# Side-chain swaps in a minibinder against TrmO

The target is the bacterial tRNA methyltransferase TrmO, or possibly one domain of it: MDMSLRIIGRVESSVKSRADAPKMEDEGAPQAVVRIDPAYREALLGMEPGKEAVLLTWLHQSDRSYLQVHPRGDKTREKRGVFATRSPDRPNPIGLHRVRLLAVDDGPEPSITVDRLEALDGTPVIDIKAIGRTYRSDEER

The starting design is a 69-residue minibinder: SRLDELFPILSELYYAALFADELEDASDDEQLEFFLDVAYSYLENRPQYDASEDELRAMFARYRARRAR

Predicted starting complex, target first:
């Protein structure tokens, strides 16, 4: 069985490393664009601005080789399995981001614009799941 | 700096672990505890990052201030 993930898009964001700030940034939670691979453009049909979704990301900074961690990094304590923790270092480092859709562009360079996404520029997106009603049936029209 | 590199990374990792709004309803102390769990798990195997707990707490305060706007 082929279990390869298909990257459907990538985050385009201003979230980058900064100098250890001499001052706090006084900005709201960032908006971001998810650039959708054109091969998946048709999957945007029915997505509506104003609705919420969960983005499933691949946390590409994570190390997939770890199955156990020490609580609080304290090597004097017994290890716990990563599934009993929130460690980002795990076999499949999937991130779950609850976002609000601000815009959907299903043109030749497809994208969605989302609010409140704390993700690094370039973060792979592997899936998008709707929350609540995402499509009205013909029976509802 | 290494803290500058770490700041956006830990922001992503923390918020990626809060996939449900129920965690955003947790108290400030509970949310900090979740952040520290994520942060220390990431740092355990990355000795190039030498962040103190005070520095991690300062990062978390900055993340929360940004979200509150």
């Amino acid at each position: 069985m082929d279990m390869s993930l298909r990257i459907i898009g990538r985050v385009e964001s201003s979230v980058k490393s900064r100098a250890d700030a001499p001052k706090m940034e006084d900005e709201g939670a960032p908006q971001a664009v998810v650039r959708i691979d054109p091969a998946y453009r048709e999957a945007l049909l029915g997505m509506e601005p104003g609705k919420e979704a969960v983005l499933l990301t691949w946390l590409h900074q994570s190390d997939r080789s770890y199955l156990q961690v020490h609580p609080r990094g304290d090597k004097t304590r017994e290890k716990r399995g990563v599934f009993a923790t929130r460690s980002p270092d795990r076999p499949n480092p999937i991130g779950l981001h609850r976002v609000r859709l601000l815009a959907v562009d299903d043109g030749p360079e497809p994208s969605i614009t989302v609010d409140r996404l704390e993700a690094l520029d370039g973060t792979p997106v592997i899936d998008i799941k709707a929350i609540g009603r995402t499509y009205r049936s013909d029976e509802e029209r | 700096s290494r803290l500058d590199e770490l700041f956006p990374i830990l922001s992503e990792l923390y918020y990626a672990a809060l996939f449900a709004d129920e965690l955003e309803d947790a108290s400030d102390d509970e949310q900090l505890e979740f952040f520290l769990d994520v942060a220390y798990s990431y740092l355990e195997n990355r000795p190039q990052y030498d962040a103190s707990e005070d520095e991690l707490r300062a990062m978390f305060a900055r993340y929360r201030a940004r979200r509150a706007r």

The site consists mostly of loops and strands. Binder helix 1 lies against target Leu59, Leu96 and Leu120, helix 3 follows the target loops bearing Arg72 and Pro88, and helix 4 reaches target Glu118. All structures here are modelled, so every effect on binding is a prediction rather than a measurement.

Each mutant carries swaps in the binder and is compared with the parent, the best design up to that point.

## A16G/A17S

In helix 1, Ala16 rests on target Leu59 and Gly95 and shares a backbone hydrogen bond with Leu96, while binder Ala17 grazes target Arg86. The mutant is superior by the score and becomes the parent. Gly16 keeps the bond, Ser17 has no steady partner, and binder Ile9 and Val38 now reach target Gln61 and Pro88. Removing a methyl group may let the helix settle closer.

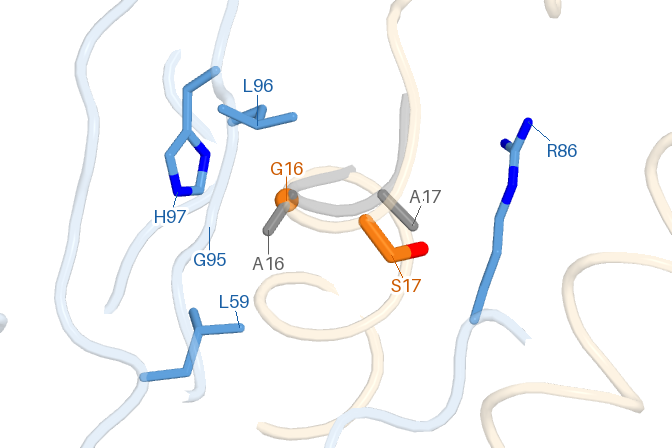
A16G/A17S near target Leu59, Arg86 and Leu96, with old side chains gray, new ones orange and target residues blue. In every panel, a dashed line is a polar contact in that particular model; the text goes by what most predictions agree on, which may be fewer bonds.

## Y15N/Y42H

Binder Tyr15 lies against target Glu118, and Tyr42, in helix 3, against target Pro88. Replacing both gives a design inferior by the score. Asn15 hydrogen-bonds to target His97 and the backbone of Arg116 and Glu118, but His42 makes only glancing contact. The new bonds apparently fail to repay the loss of tyrosine packing.

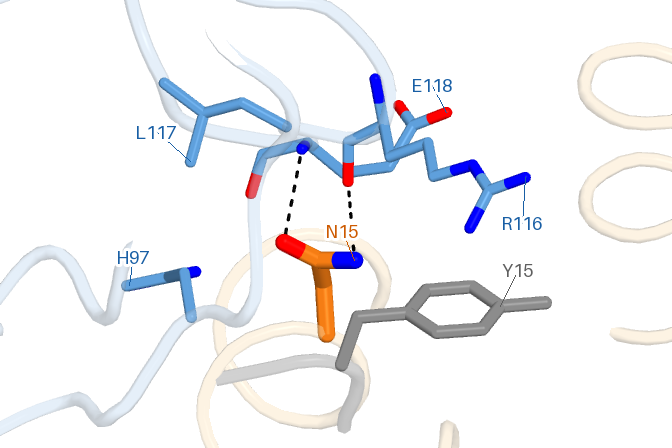
Y15N beside target His97, Arg116 and Glu118.

## Y42F/E44I

On helix 3, Tyr42 covers target Pro88, while Glu44 touches target Val69 and hydrogen-bonds to His70. By the score this mutant is level with the parent, which stays. Phe42 meets target Gln61 and Pro88, and Ile44 meets target His70, Gly73 and Lys75. The hydroxyl seems dispensable here, and nonpolar contact may offset the lost hydrogen bonds.

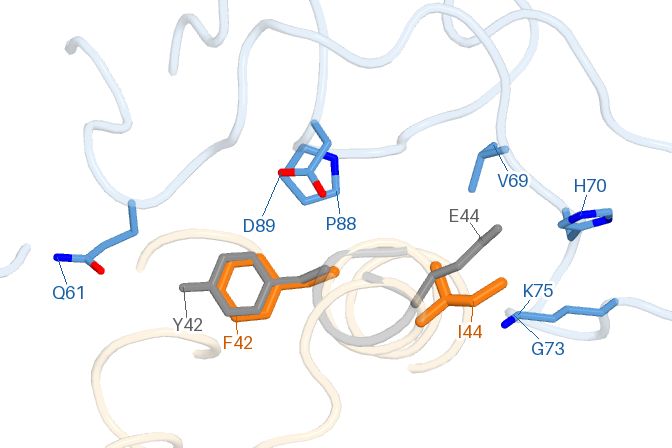
Y42F/E44I among target Gln61, His70, Lys75 and Pro88.

## I9D/E44L/R66E

Binder Ile9 touches target Ser17 and Gln61, and Glu44 bonds to target His70. Arg66, in helix 4, contacts target Met24 and Gly28 and pairs with Glu118. The result is far inferior by the score, and the binder cannot be placed reliably. An acid at a packing position, or one facing target Glu118, could be responsible.

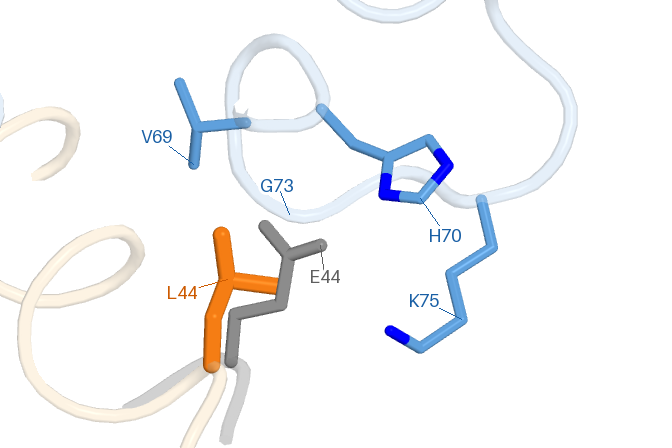
E44L laid onto the parent's pose, near target Val69 and His70.

## P8E/R69P

Pro8, in helix 1, sits against target Lys16 and Leu120, and the binder's terminal Arg69 hydrogen-bonds to the backbone of target Glu25. This pair proves far inferior by the score. With no dependable pose, contacts cannot explain the loss, though a carboxylate would plausibly suit the leucine surface poorly.

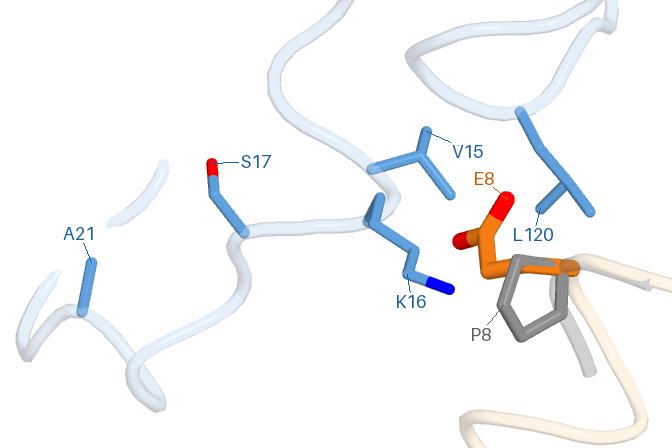
P8E near target Lys16 and Leu120.

## L36Y/R66L

Leu36, in helix 3, leans on target Arg72, while binder Arg66 spans target Met24, Gly28 and Glu118. Superior by the score, this mutant becomes the parent. Tyr36 stays on target Arg72, and Leu66 retains only target Gly28. Binder Asp37 trades its salt bridge with target Arg72 for a hydrogen bond to the Arg86 backbone. An aromatic ring may suit arginine's flat cationic group, although either swap could supply the gain.

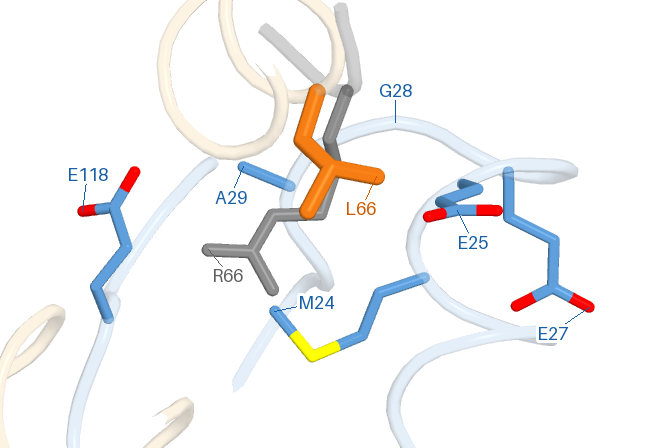
R66L with target Met24, Gly28 and Glu118.

## D4E/E5I/F34H

Binder Asp4 shares a backbone hydrogen bond with target Arg18, which binder Glu5 only brushes, and Phe34 rests on target Arg86. By the score, the mutant is far inferior. None of the new residues holds a steady contact, and binder Asp37 leaves target Thr85 and Arg86. Both helix 1 and helix 3 appear to lose a foothold.

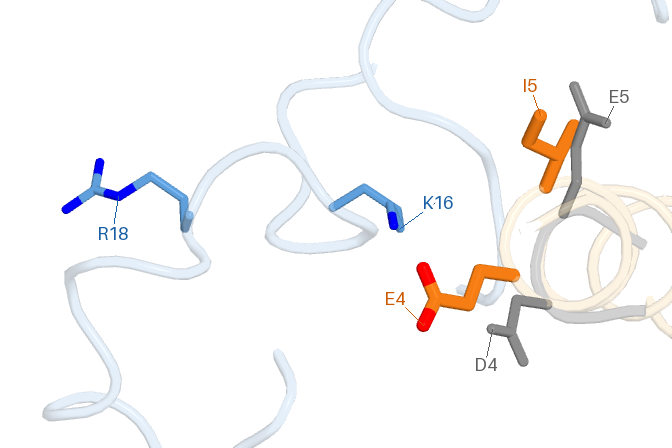
D4E/E5I near target Lys16 and Arg18.

## D21E/E44Q

Asp21, in helix 2, forms a salt bridge with target Arg98, and binder Glu44 bonds to both the side chain and backbone of target His70. The score is essentially unchanged, so the parent stands. Glu21 preserves the bridge and Gln44 the bond to the backbone, which probably explains why these conservative swaps are tolerated.

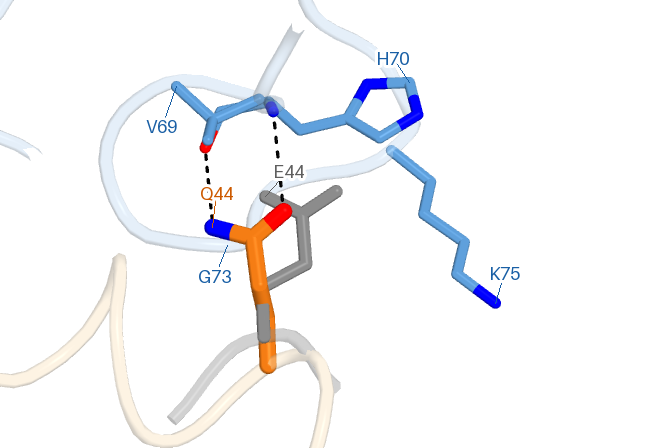
E44Q beside target Val69, His70 and Gly73.

## L18V/E44Q/R46H

Binder Leu18 skims target Arg86 and Leu96, and Glu44 bonds to target His70. Arg46, in the loop after helix 3, engages target Asp89 and the Gln61 backbone. The combination is superior by the score and is carried forward. Val18 settles on target Arg86, Gln44 holds the target His70 backbone, and His46 hydrogen-bonds to target Asp89. Binder Phe19 also gains target Val54 and Arg98, and Tyr42 bonds to the target Gln61 backbone. Since E44Q makes little difference alongside D21E, the loop swaps are the likelier contributors.

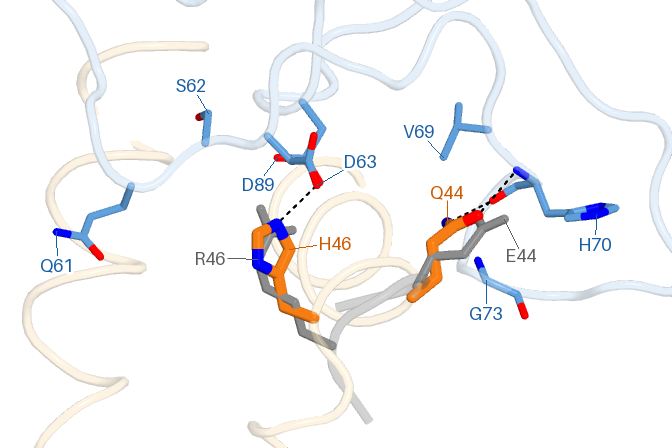
E44Q/R46H with target Gln61, His70 and Asp89.

## P8L/Y36L/S41A

Binder Pro8, Tyr36 and Ser41 touch target Leu120, Arg72 and Ser87, respectively. Swapping all three leaves the design far inferior by the score. Those contacts survive, and Leu8 adds target Val15, Arg18 and Ala21, but binder Phe19 loses target Val54 and Arg98. Extra bulk early in helix 1 may shift the binder, though the helix 3 swaps could also matter.

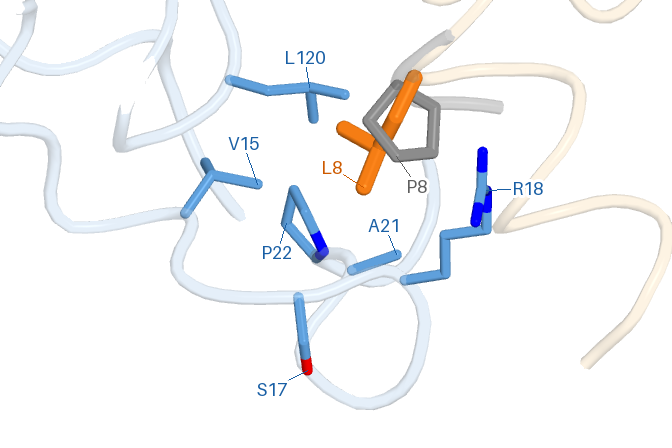
P8L among target Val15, Arg18, Ala21 and Leu120.

## E12W/L13I

Glu12, in helix 1, fits against target Leu59 and Ala119 and hydrogen-bonds to Thr123 and the Leu120 backbone. Its neighbour Leu13 touches target Leu59 and Pro88. The mutant is far inferior by the score and has no trustworthy placement. Tryptophan cannot accept hydrogen bonds as a carboxylate does and may be too large, while β-branched isoleucine may fit poorly.

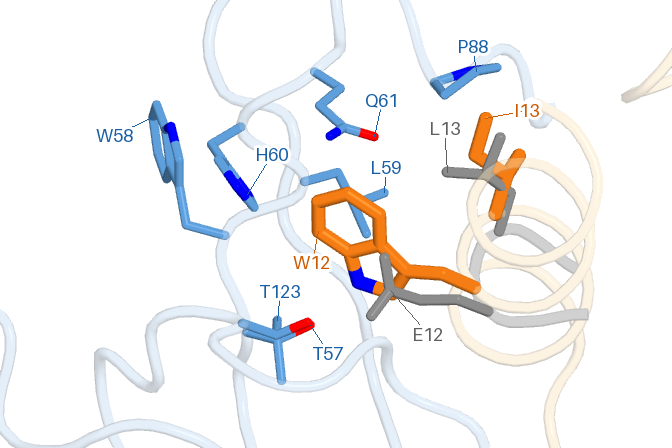
E12W/L13I near target Leu59, Pro88 and Thr123.

## Q44M/R67Q

Binder Gln44 bonds to the backbone of target His70. Arg67, in helix 4, pairs with target Glu118 and makes a backbone hydrogen bond to Arg116, despite their like charges. Here the outcome is far inferior by the score. Met44 touches target His70, Gly73 and Lys75, whereas Gln67 scarcely reaches the target. Because isoleucine at 44 is tolerated with the same partners, losing Arg67 is the likelier cause.

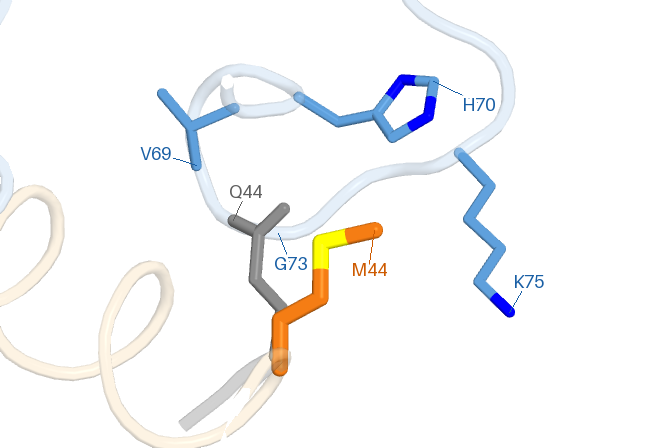
Q44M beside target His70, Gly73 and Lys75.

## F34R/H46K

Binder Phe34 lies on target Arg86, and His46 hydrogen-bonds to target Asp89. With these swaps the design is far inferior by the score, and its position is uncertain. Arg34 would bring positive charge up to the target arginine, so repulsion is plausible, but the lysine may contribute too.

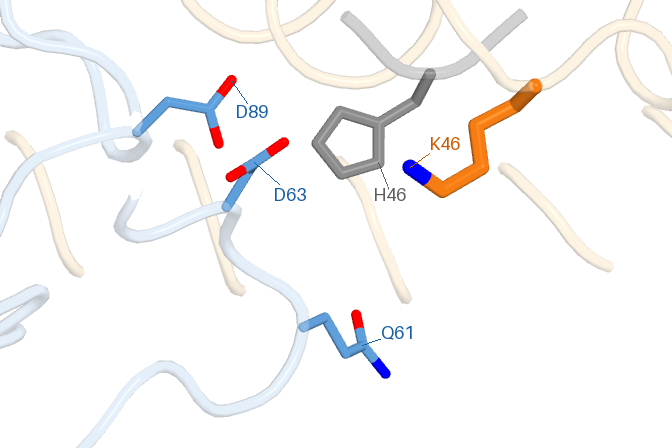
H46K near target Gln61, Asp63 and Asp89.

## S11E/N45M

Ser11, in helix 1, lightly touches target Glu118, while Asn45, in helix 3, meets target Tyr66 and hydrogen-bonds to Asp89. Far inferior by the score, the mutant yields no convincing complex. Glu11 may repel target Glu118, and methionine lacks the amide that could donate a bond to target Asp89.

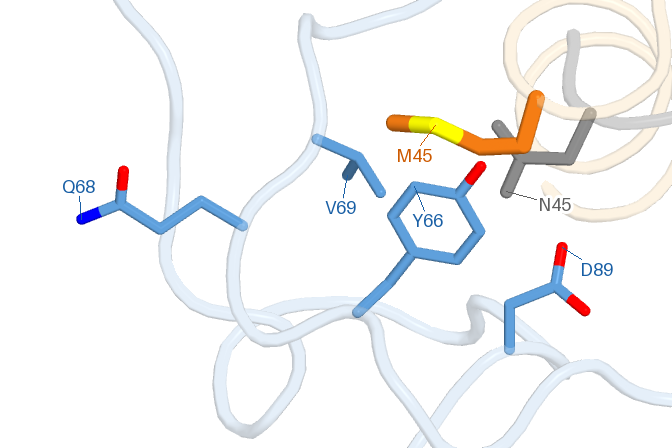
N45M with target Tyr66 and Asp89.

## D21E/R69K

Binder Asp21 pairs with target Arg98, and Arg69 just reaches target Asp26. Mutant and parent are comparable by the score, and the parent is kept. Glu21 now only grazes target Arg98, Lys69 has no stable partner, and binder Val18 and Phe19 lose some packing. The contacts do not explain why these losses cost so little.

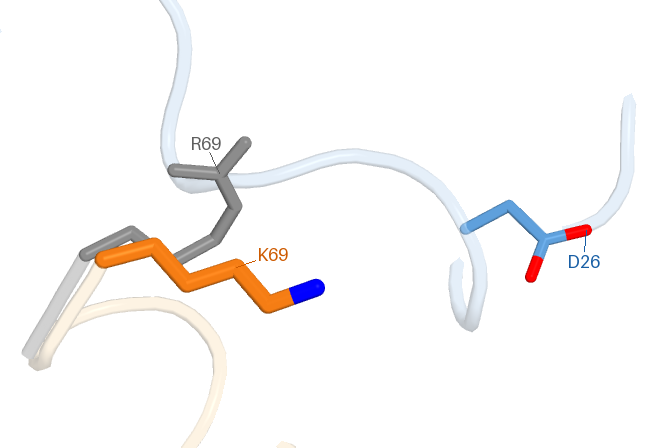
R69K near target Asp26.

## G16A/E33A

Binder Gly16 bonds backbone to backbone with target Leu96, and Glu33, in helix 3, forms a salt bridge with target Arg72. The double alanine mutant is far inferior by the score. No reliable pose emerges. The starting design docks with Ala16, so the methyl group alone seems an incomplete explanation, and the missing charge probably matters as well.

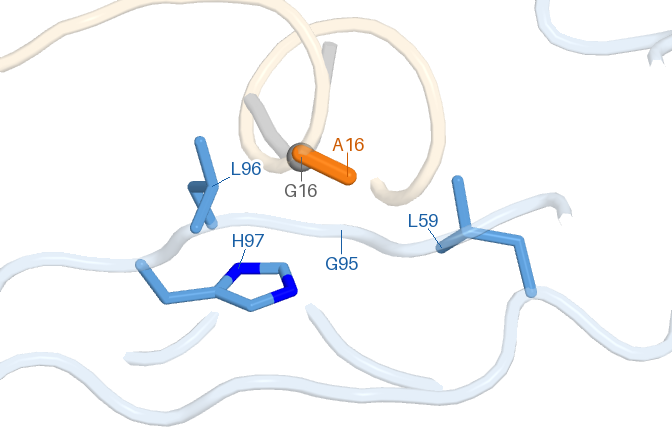
G16A laid onto the parent's pose, beside target Leu59, Gly95 and Leu96.

## Y15R/Q44E

Binder Tyr15 covers target Glu118, and Gln44 lies along target Val69, His70 and Gly73. By the score this design is far inferior. Arg15 still touches target Glu118 and bonds to the Arg116 backbone, while Glu44 recovers its earlier contacts. Binder Val18 and Phe19 lose some packing. Glutamate and glutamine at 44 behave similarly in an earlier parent, so suspicion falls on the lost ring.

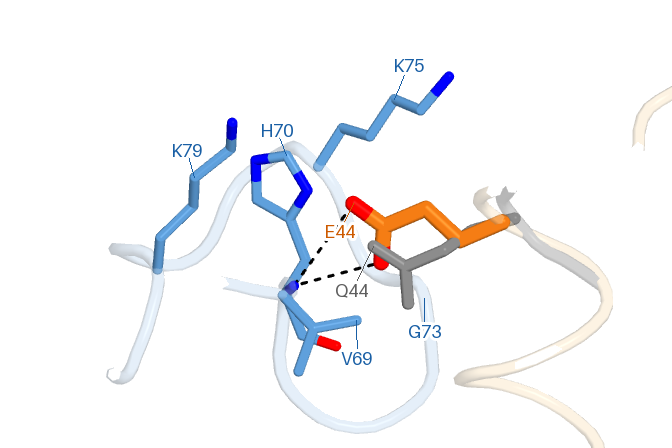
Q44E among target Val69, His70 and Lys75.

## E12S/Y15A

Binder Glu12 hydrogen-bonds to target Leu120 and Thr123, and Tyr15 rests on target Glu118. Shortening both makes the mutant far inferior by the score. Ser12 touches only target Ala119, Ala15 remains against target Glu118, and binder Pro8 leaves target Leu120. Serine is probably too short to reach glutamate's partners, and alanine offers little packing surface.

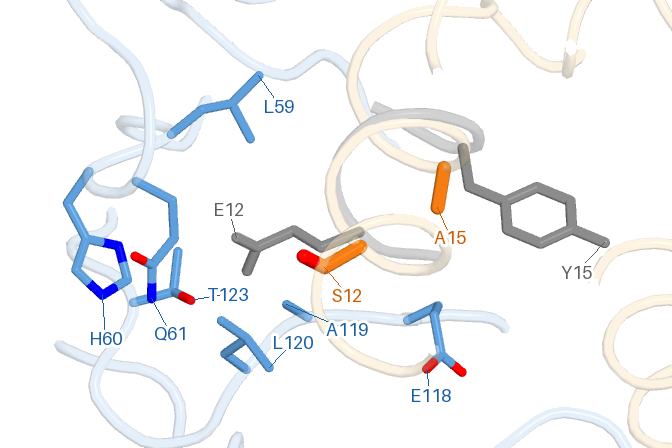
E12S/Y15A with target Glu118, Ala119, Leu120 and Thr123.

## Y40R/H46K

Tyr40, in helix 3, lies against target Arg72, and binder His46 bonds to target Asp89. This mutant is far inferior by the score and cannot be docked with confidence. Arg40 may repel target Arg72. However, H46K also occurs in the unplaced F34R/H46K mutant, so the lysine could account for both results.

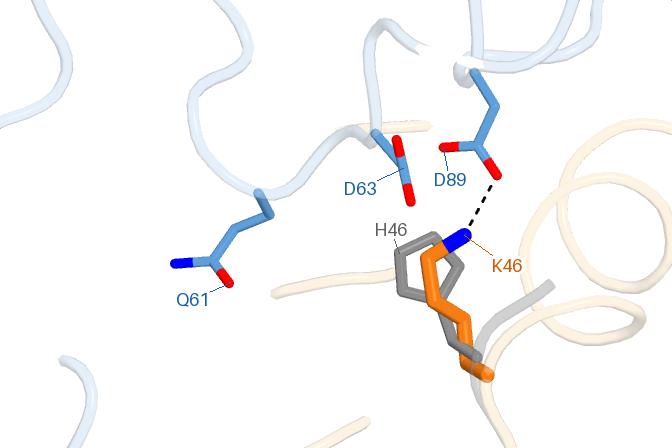
H46K beside target Gln61, Asp63 and Asp89.

## The resulting design and what TrmO favors

The best design carries A16G/A17S/L18V/L36Y/E44Q/R46H/R66L. It is far superior to the start by the score, and its interface is predicted with confidence.

Its sequence is: SRLDELFPILSELYYGSVFADELEDASDDEQLEFFYDVAYSYLQNHPQYDASEDELRAMFARYRALRAR

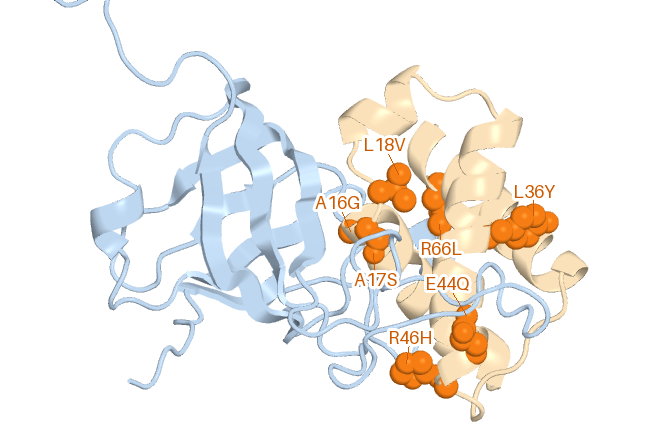
The whole final complex, with the target pale blue, the binder pale orange and side chains that differ from the start as orange spheres.

Every mutant combines swaps, so preferences at single positions are inferences. On helix 1, the predictions favor compact Pro8 against target Leu120, Glu12 bonded to target Leu120 and Thr123, and aromatic Tyr15 over target Glu118. Aliphatic Ile9 and Leu13 supply packing, and Gly16 meets the target Leu96 backbone. Just beyond, nonpolar Val18 and Phe19 extend the binder's contact, and an acid at 21 faces target Arg98.

Along helix 3, the predictions favor aromatic rings against arginines: binder Tyr36 and Tyr40 on target Arg72, supported by binder Glu33, and Phe34 on target Arg86. Target Pro88 suits tyrosine or phenylalanine at binder position 42, and target Asp89 suits hydrogen-bond donors such as binder Asn45 and His46. On helix 4, Arg67 complements target Glu118.

Binder position 44 tolerates glutamate, glutamine or isoleucine. Elsewhere, the predictions disfavor mutants that put acids on the packing face of helix 1, greatly enlarge or shorten Glu12, or exchange interface rings for charged or small side chains, even when new hydrogen bonds appear.